The target was a putative transposase from Chromatiaceae, of which the sequence used may be a single domain.

Target sequence: MSTSYSPELKANLIAKMLPPQSVPVRDLARETQIPKDTLYSWRSRALKARQGTQERPSSGSGERSSGEKFAIVLETATLDDTQLSAYCRRQGLYVHEIMAWRSACEQANAAGSAPVDRTKARADQQRLKALEQELLRKEKALAEAAALLVLQKKVRHWLGDADA

Starting binder, a minibinder of 74 residues: MSELEEIYEELKESIKELAEYIIFTAKMAQKTPKDSPLGKRIRKILKRAIELRFEVLKVAYKYKNMIEEMEAEQ

Here is the predicted structure of the unmutated complex.
């Protein structure tokens, strides 16, 4: 009964259940295999939060998607300090959050020193290539063994049928 | 006879090696999304390895039977 769902999955489903999308909980429960009671609880809490208090977005909730963060970085790229501060007030953001997202984008773009994921991906592809070559070699060896087996059976047939 | 026995031993070694390849590739598949290009390649390799191992088992069994028949005739 205890369940641990990713925050991104939870946020995505909550957004789908709320206006304007208003996807039926039954359909989401069938698609995700998440119990209806869990989805109803998430929707009810989110509706109360939306109606009862002014949103105070923070990096701690993690509700913004990578695409939303990227769009915000782009929108703010040409703003001076005063405009950026005003933007943050209107959007319920902190300047340091935008700076962190900007820094992460710069690090991803400047990752010419091969991030761990890129190095691992190249090693995995090399391993897969080696496996493909080994499979091909074994396929050829098996074909040779099968051909020899057929030949041996024919020789035994020629020699053995005289007895039968 | 010695040649047939050597081939049989090679087939047994291939079965063992293919089992190792299958385990390794299955672990990679668990960590890689099904819809990614890498994930599709991994699963194709996994299928090939499983099918090949099964075919090697069939051929190895035929070699074993032939060797045993020849030994019984002697």
């Amino acid at each position: 009964m205890s369940t641990s769902y990713s925050p991104e999955l939870k946020a995505n489903l909550i957004a789908k259940m709320l206006p304007p999308q208003s996807v039926p909980v039954r359909d989401l429960a069938r698609e995700t295999q998440i119990p209806k009671d869990t989805l109803y609880s998430w929707r009810s809490r989110a509706l109360k939060a939306r109606q009862g208090t002014q949103e105070r977005p923070s990096s701690g909730s993690g509700e913004r998607s990578s695409g939303e963060k990227f769009a915000i970085v782009l929108e703010t790229a040409t703003l001076d300090d005063t405009q950026l501060s005003a933007y943050c007030r209107r959007q319920g953001l902190y300047v340091h959050e935008i700076m962190a997202w900007r820094s992460a984008c710069e690090q991803a773009n400047a990752a010419g020193s091969a991030p761990v994921d890129r190095t691992k991906a190249r090693a995995d592809q090399q391993r897969l290539k080696a496996l493909e070559q080994e499979l091909l070699r074994k396929e050829k060896a098996l074909a040779e063994a099968a051909a020899l087996l057929v030949l041996q059976k024919k020789v035994r047939h020629w020699l053995g049928d005289a007895d039968a | 006879m010695s040649e047939l026995e050597e081939i049989y031993e090679e087939l047994k070694e291939s079965i063992k090696e293919l089992a190792e390849y299958i385990i390794f590739t299955a672990k990679m598949a668990q960590k890689t999304p099904k819809d990614s290009p890498l994930g599709k390649r991994i699963r194709k390799i996994l299928k090939r390895a499983i099918e090949l191992r099964f075919e090697v088992l069939k051929v190895a069994y035929k070699y074993k039977n032939m060797i045993e028949e020849m030994e019984a005739e002697q």

The structures described here were modelled, and the effects on binding were estimated from those models; none has been tested by experiment.

The first candidate carried two mutations in the binder's first helix, L to E at position 18 and T to I at position 25. Together they were predicted to be strongly harmful, and the template stayed as it was. In the template, L18 lay against the target's K138, while T25 only brushed the target's L131. The model could not place the variant reliably, so its new contacts are unknown. An acid near a lysine need not be unfavorable, so charge alone does not explain the result; the loss of a nonpolar side chain at position 18 may have contributed.

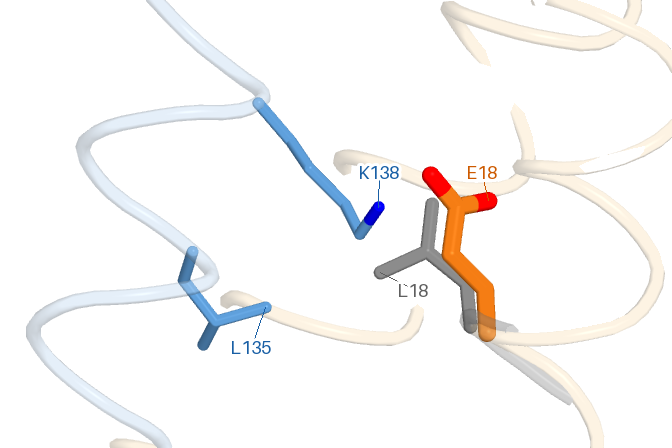
Close-up of L18E near target residues L135 and K138, laid onto the earlier design's pose, with the old side chain in gray, the new one in orange and the target's residues in blue. Throughout, dashed lines are the polar contacts of just the one model drawn; a bond that most other predictions lack is treated as absent in the text.

The second candidate changed the binder's second helix, with E to L at position 55 and K to I at position 62. It was expected to reduce affinity greatly, and neither mutation was kept. E55 had made only marginal contact with the target's L142, whereas K62 had rested the carbon chain of its side chain on the target's L149. Isoleucine should in principle suit a leucine neighbor, yet no dependable placement emerged for the pair. The earlier contacts do not explain so large a loss.

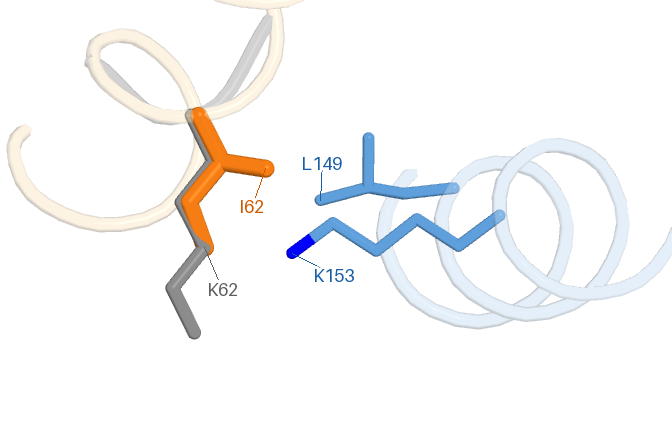
Close-up of K62I near target residues L149 and K153, laid onto the earlier design's pose.

Next came M to A at position 28, in helix 1, and I to L at position 42, in helix 2. This pair was also predicted to be severely harmful, leaving the template unchanged. M28 had covered the target's D124 and L128, and I42 had touched the same L128. Alanine is much smaller than methionine and probably left part of that nonpolar surface uncovered. The change at position 42 kept a side chain of similar size and character, but the two were not tested apart and the variant's own contacts could not be read.

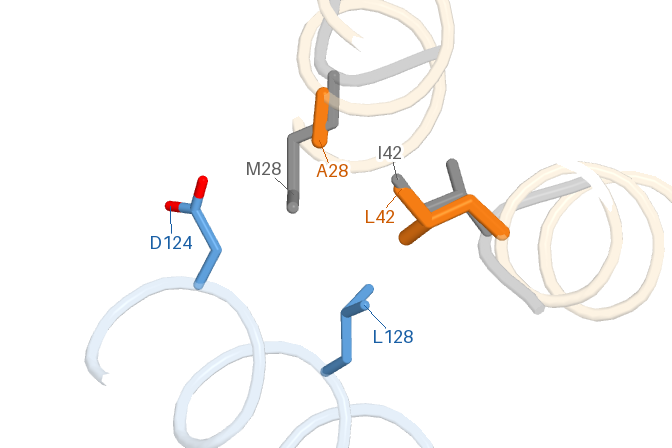
Close-up of M28A and I42L near target residues D124 and L128, laid onto the earlier design's pose.

The fourth candidate combined E to D at position 17 with F to R at position 24, both in helix 1. The pair was predicted to be harmless, with no real change in affinity, and the template was retained. D17 kept the salt bridge that E17 had made with the target's K138, though not the packing against it. R24 gave up the contacts of F24 with the target's R127 and L131 and formed a salt bridge with the target's E134. The binder also shifted slightly on the target, trading some contacts elsewhere. A plausible reading is that the new charge pairing made up for the lost aromatic packing.

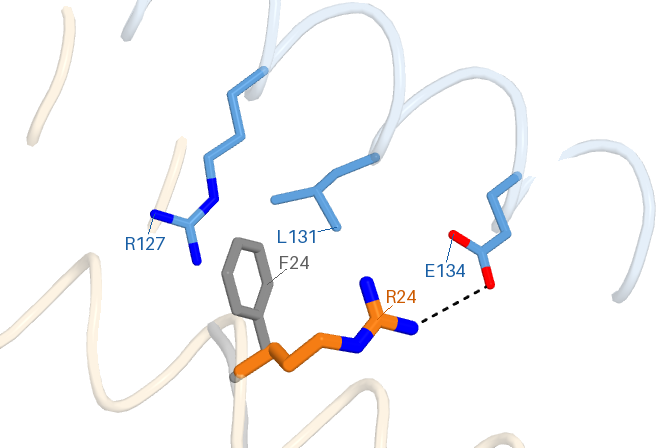
Close-up of F24R near target residues R127, L131 and E134, with the old binder laid onto the new pose.

A further candidate held M to L at position 28 and I to T at position 45, the latter in helix 2. It was expected to reduce affinity by a wide margin, so the template did not change. M28 had spanned the target's D124 and L128; I45 had packed on L128 and on the target's E132. Threonine is smaller and more polar than isoleucine, which may have weakened the contact with L128. Since the variant had no trustworthy pose, the harm could not be assigned to either position.

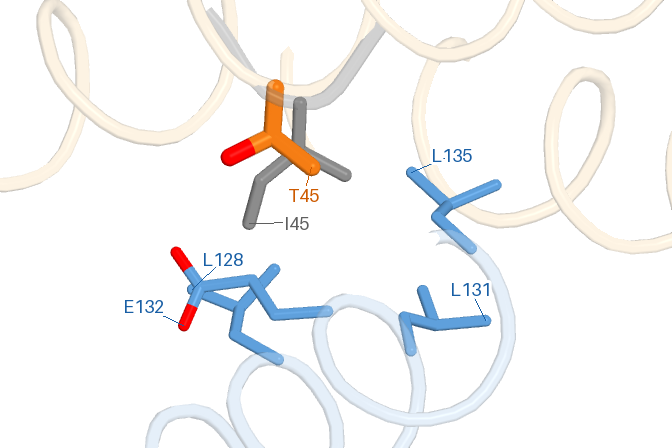
Close-up of I45T near target residues L128, L131, E132 and L135, laid onto the earlier design's pose.

The same M to L mutation at position 28 was then paired with M to K at position 70, near the end of helix 2. Again the prediction was strongly harmful, and the template stood. M70 had made only slight contact with the target's R156, and a lysine there would bring a second positive charge toward that arginine, a likely disadvantage. M28L was common to this candidate and the previous one, which casts suspicion on it without proving its part. The model again gave no clear placement from which to judge.

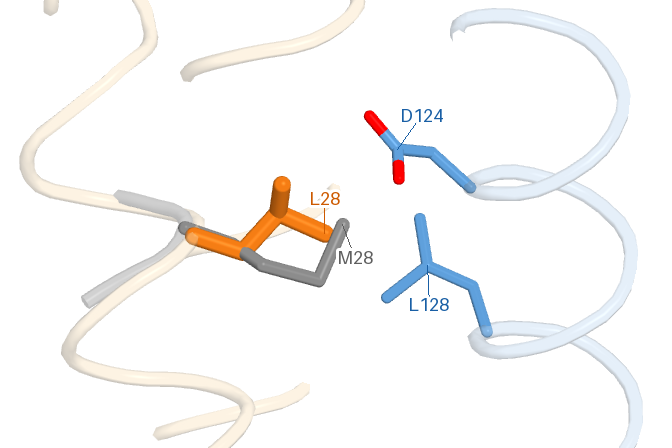
Close-up of M28L near target residues D124 and L128, laid onto the earlier design's pose.

The following candidate, still built on the starting design, had F to W at position 24 and K to A at position 62. It was predicted to be helpful, and both mutations were carried into a new template. F24 had packed on the target's R127 and L131; W24 kept both contacts and added the target's L128. Meanwhile A62 retained only a light touch on L149, and M28 lost its contact with L128 as the pose moved. The larger aromatic surface of tryptophan may account for the gain, but the contribution of K62A was not isolated.

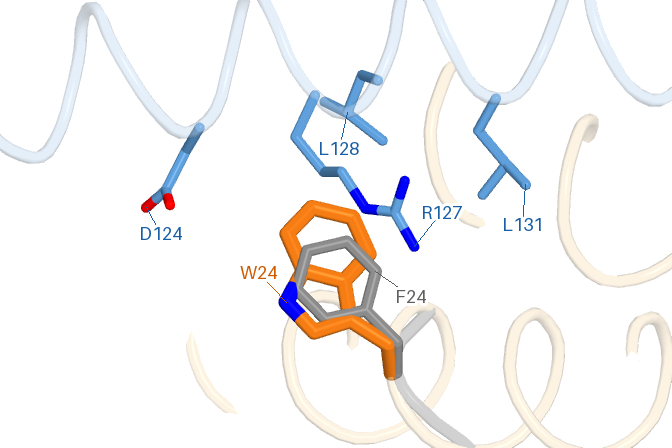
Close-up of F24W near target residues D124, R127, L128 and L131, with the old binder laid onto the new pose.

On this template, Y to S at position 63 and E to M at position 73 were tried, both in helix 2. The pair was predicted to be plainly harmful and was not adopted. Y63 had used its side chain to hydrogen-bond to the backbone of the target's A145, while packing on A145 and L149. S63 kept only the contact with L149. E73 had formed a salt bridge with the target's R156, and M73, being uncharged, found no steady partner. The loss of both polar interactions fits the result, though their shares cannot be separated.

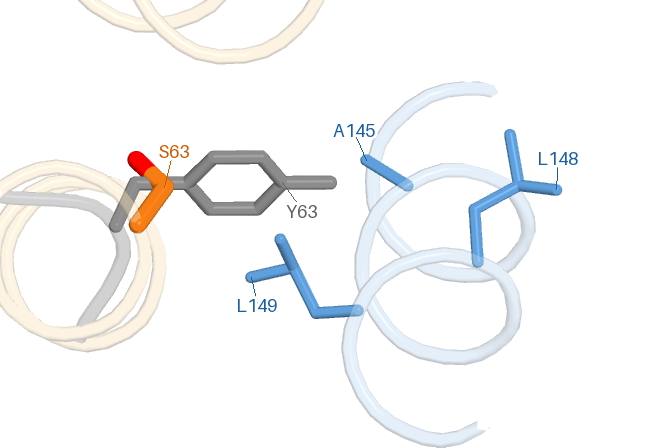
Close-up of Y63S near target residues A145, L148 and L149.

Position 63 changed again in the next candidate, from Y to E, together with L to M at position 4, near the start of helix 1. This was expected to reduce affinity drastically, and the template was left alone. L4 had packed on the target's Q152, and methionine is a fairly close substitute for leucine. Y63 had held A145 and L149 as before. A charged glutamate is poorly suited to such nonpolar neighbors, which probably hurt, but no reliable pose was available to confirm it.

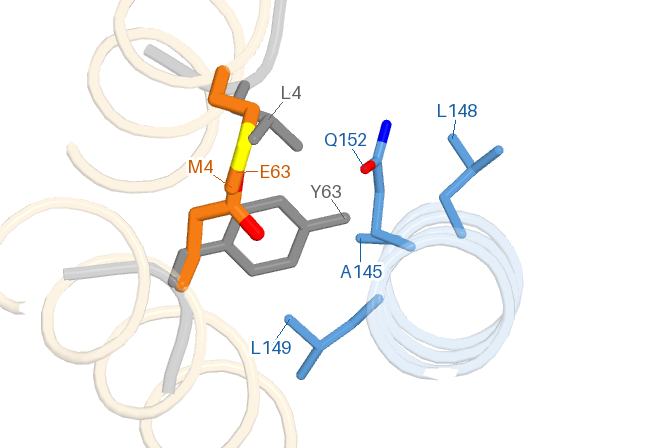
Close-up of Y63E and L4M near target residues A145, L148, L149 and Q152, laid onto the earlier design's pose.

Y to D at position 21, in helix 1, was then combined with L to F at position 38, in helix 2. The pair was predicted to be helpful, and both mutations entered the template. Y21 had packed on the target's L131, E134 and K138; D21 kept only L131 and sat close to E134, which has the same negative charge. F38, by contrast, extended the earlier contact with the target's Q125 to D124 and L128. The wider aromatic contact is the likelier source of the gain, as the contacts at position 21 offer no evident benefit, but the two were never separated.

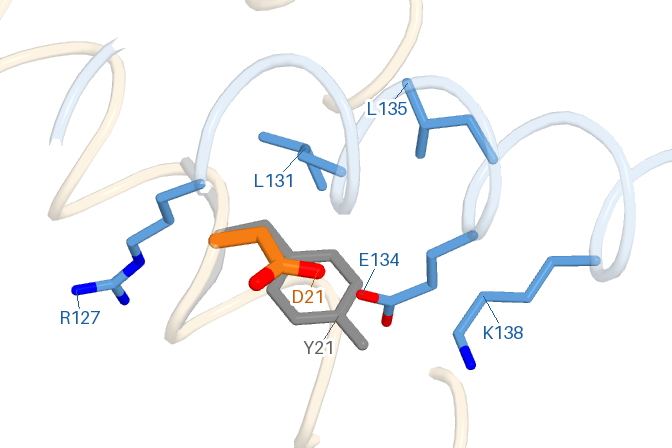
Close-up of Y21D near target residues R127, L131, E134, L135 and K138.

A triple candidate followed: E to R at position 17, V to A at position 59 and A to I at position 62. It was predicted to be strongly harmful, so none of the three was kept. R17 exchanged the salt bridge with K138 for one with E134, placing a positive charge in a region where the target's K138 is also positive. A59 nearly lost the contact that V59 had made with the target's L142, presumably because alanine is smaller. I62 packed more fully on L149, which evidently did not offset the rest.

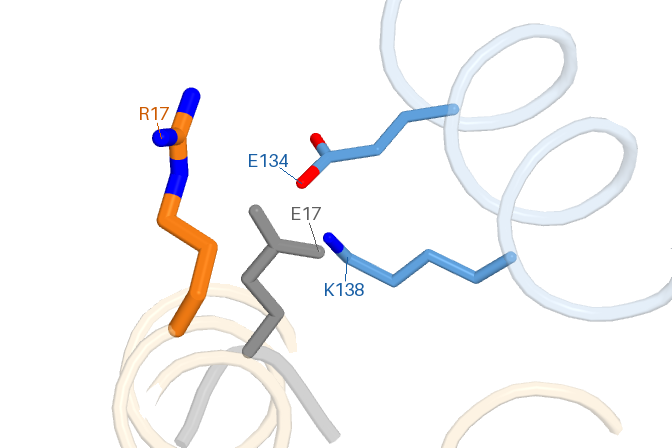
Close-up of E17R near target residues E134 and K138.

Two neighboring positions in helix 2 changed next, E to K at position 55 and V to I at position 56. The prediction was harmless, with affinity essentially unaltered, and the template was kept. K55 still only grazed the target's L142, and I56 packed on that leucine just as V56 had. The pose moved a little, and W24 lost its contact with L131. Exchanging one nonpolar side chain for a similar one at position 56 would be expected to matter little.

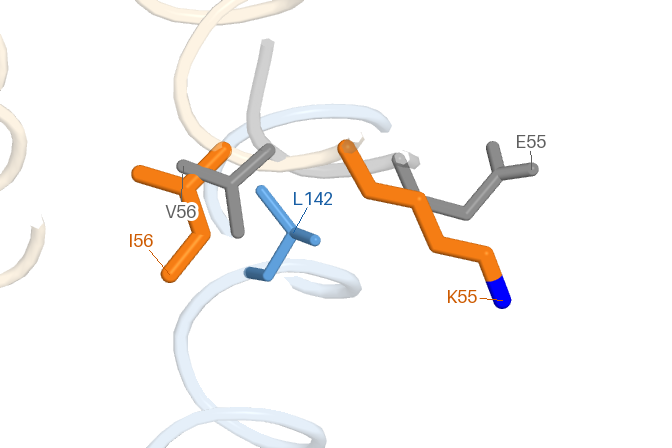
Close-up of V56I and E55K near target residue L142.

Another triple candidate, all in helix 2, joined F to M at position 38, V to A at position 59 and A to P at position 62. It was predicted to be clearly harmful, and the template remained. M38 held Q125 and L128 but lost D124, A59 again had little hold on L142, and P62 packed on L149. The salt bridge between the binder's E73 and the target's R156 also disappeared. Proline within a helix tends to disturb it, a probable cause alongside the smaller side chain at position 59.

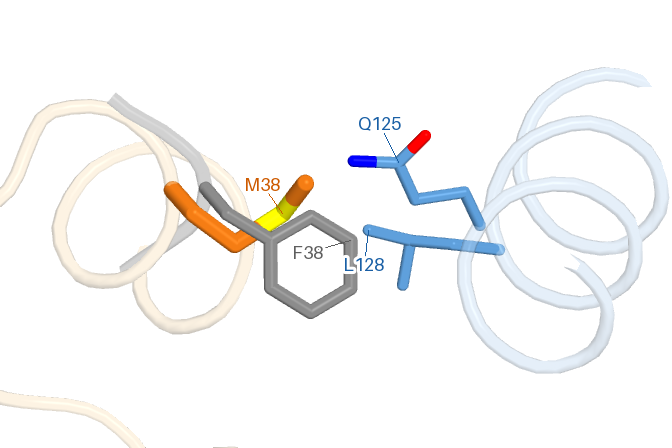
Close-up of F38M near target residues Q125 and L128, with the old binder laid onto the new pose.

The next candidate also had three mutations in helix 2: I to T at position 45, V to Y at position 56 and M to F at position 66. It was expected to enhance affinity, and all three passed into the template. T45 kept L128 and L131 but gave up E132. Y56 still packed on L142 and added packing on K138, along with a side-chain hydrogen bond to that residue's backbone. F66 kept the target's L149, Q152 and K153 and gained R156. The added aromatic contacts probably outweighed the small loss at position 45, although the mutations were tested only together.

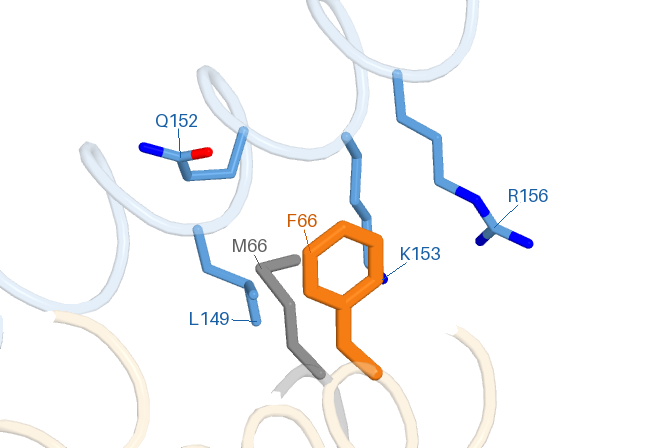
Close-up of M66F near target residues L149, Q152, K153 and R156.

V to Q at position 59 and A to L at position 62 were examined on that template. Together they were predicted to be harmless, bringing no meaningful gain, and were not carried forward. Q59 packed on the target's L142 and A146 as V59 had, and L62 touched L149 as lightly as A62. Glutamine is long enough to preserve contact despite its polarity, which is consistent with the neutral result.

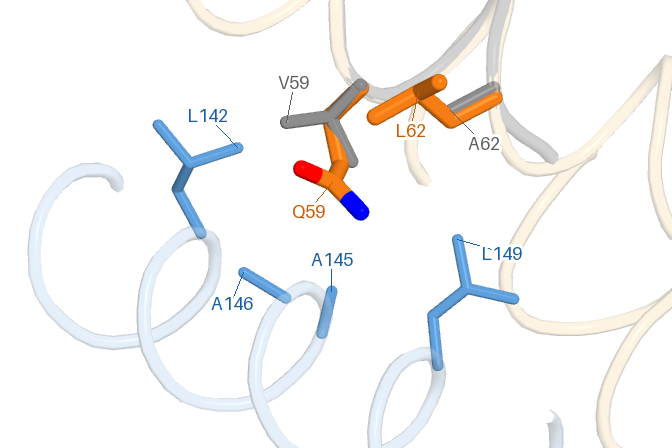
Close-up of V59Q and A62L near target residues L142, A145, A146 and L149.

The last candidate paired L to Y at position 11, in helix 1, with Y to W at position 63. It was predicted to be severely harmful, and the template stood. Y11 gained packing on L142 and A145 and hydrogen bonds to the backbone of A141 and L142. W63 packed on L148 and L149 but lost both the packing on A145 and the hydrogen bond to its backbone. That loss may have contributed, but the contacts do not fully explain so large a drop.

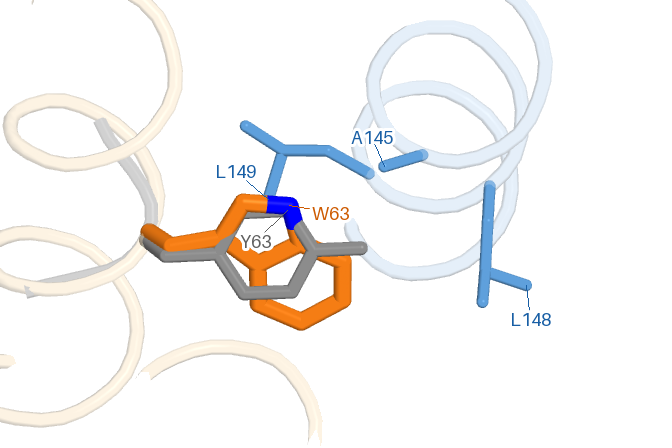
Close-up of Y63W near target residues A145, L148 and L149, with the old binder laid onto the new pose.

The overall best design was therefore the template formed by I45T, V56Y and M66F on top of F24W, K62A, Y21D and L38F. Its predicted affinity was far better than that of the starting design.

Final binder: MSELEEIYEELKESIKELAEDIIWTAKMAQKTPKDSPFGKRIRKTLKRAIELRFEYLKVAYAYKNFIEEMEAEQ

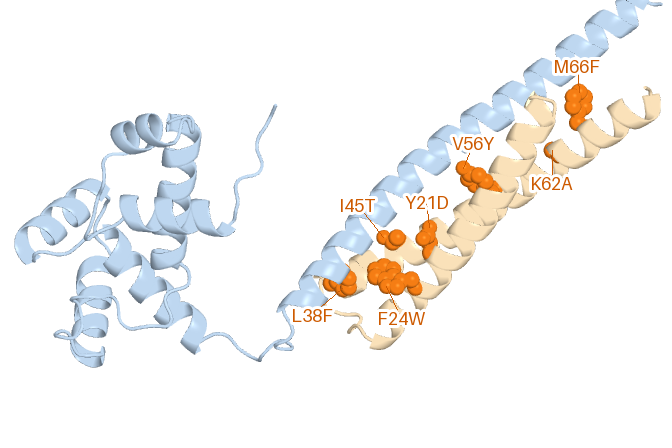
The whole final complex, with the target in pale blue, the binder in pale orange and the side chains that differ from the start shown as orange spheres.

Taken together, the predictions favored a binder that covers the target's leucine-rich helical surface with broad nonpolar side chains and meets its charged residues with opposite charges. Around the target's L128 and L131, W24 and F38 carried much of the contact, and aromatic residues there appeared in improved designs; arginine at position 24 was tolerated alongside E17D. M28 is best left alone, since every candidate that changed it fared much worse, always with a second mutation present. Farther along, Y56 and F66 reached L142 and L149 while also touching the polar residues nearby.

Position 63 favored tyrosine, which pairs packing with a hydrogen bond to the backbone of A145; serine, glutamate and tryptophan all appeared in weaker candidates. Position 59 needs enough length to reach L142: valine and glutamine served, whereas alanine appeared only in harmful combinations. Position 62 tolerated alanine and leucine, but isoleucine and proline occurred only in losing company. An acid at position 17 suits K138, and E73 suits R156. The predictions advise against reversing the charge at position 17, shrinking side chains that cover leucines, or placing proline within helix 2. Because every candidate combined mutations, these remain preferences to be tested singly.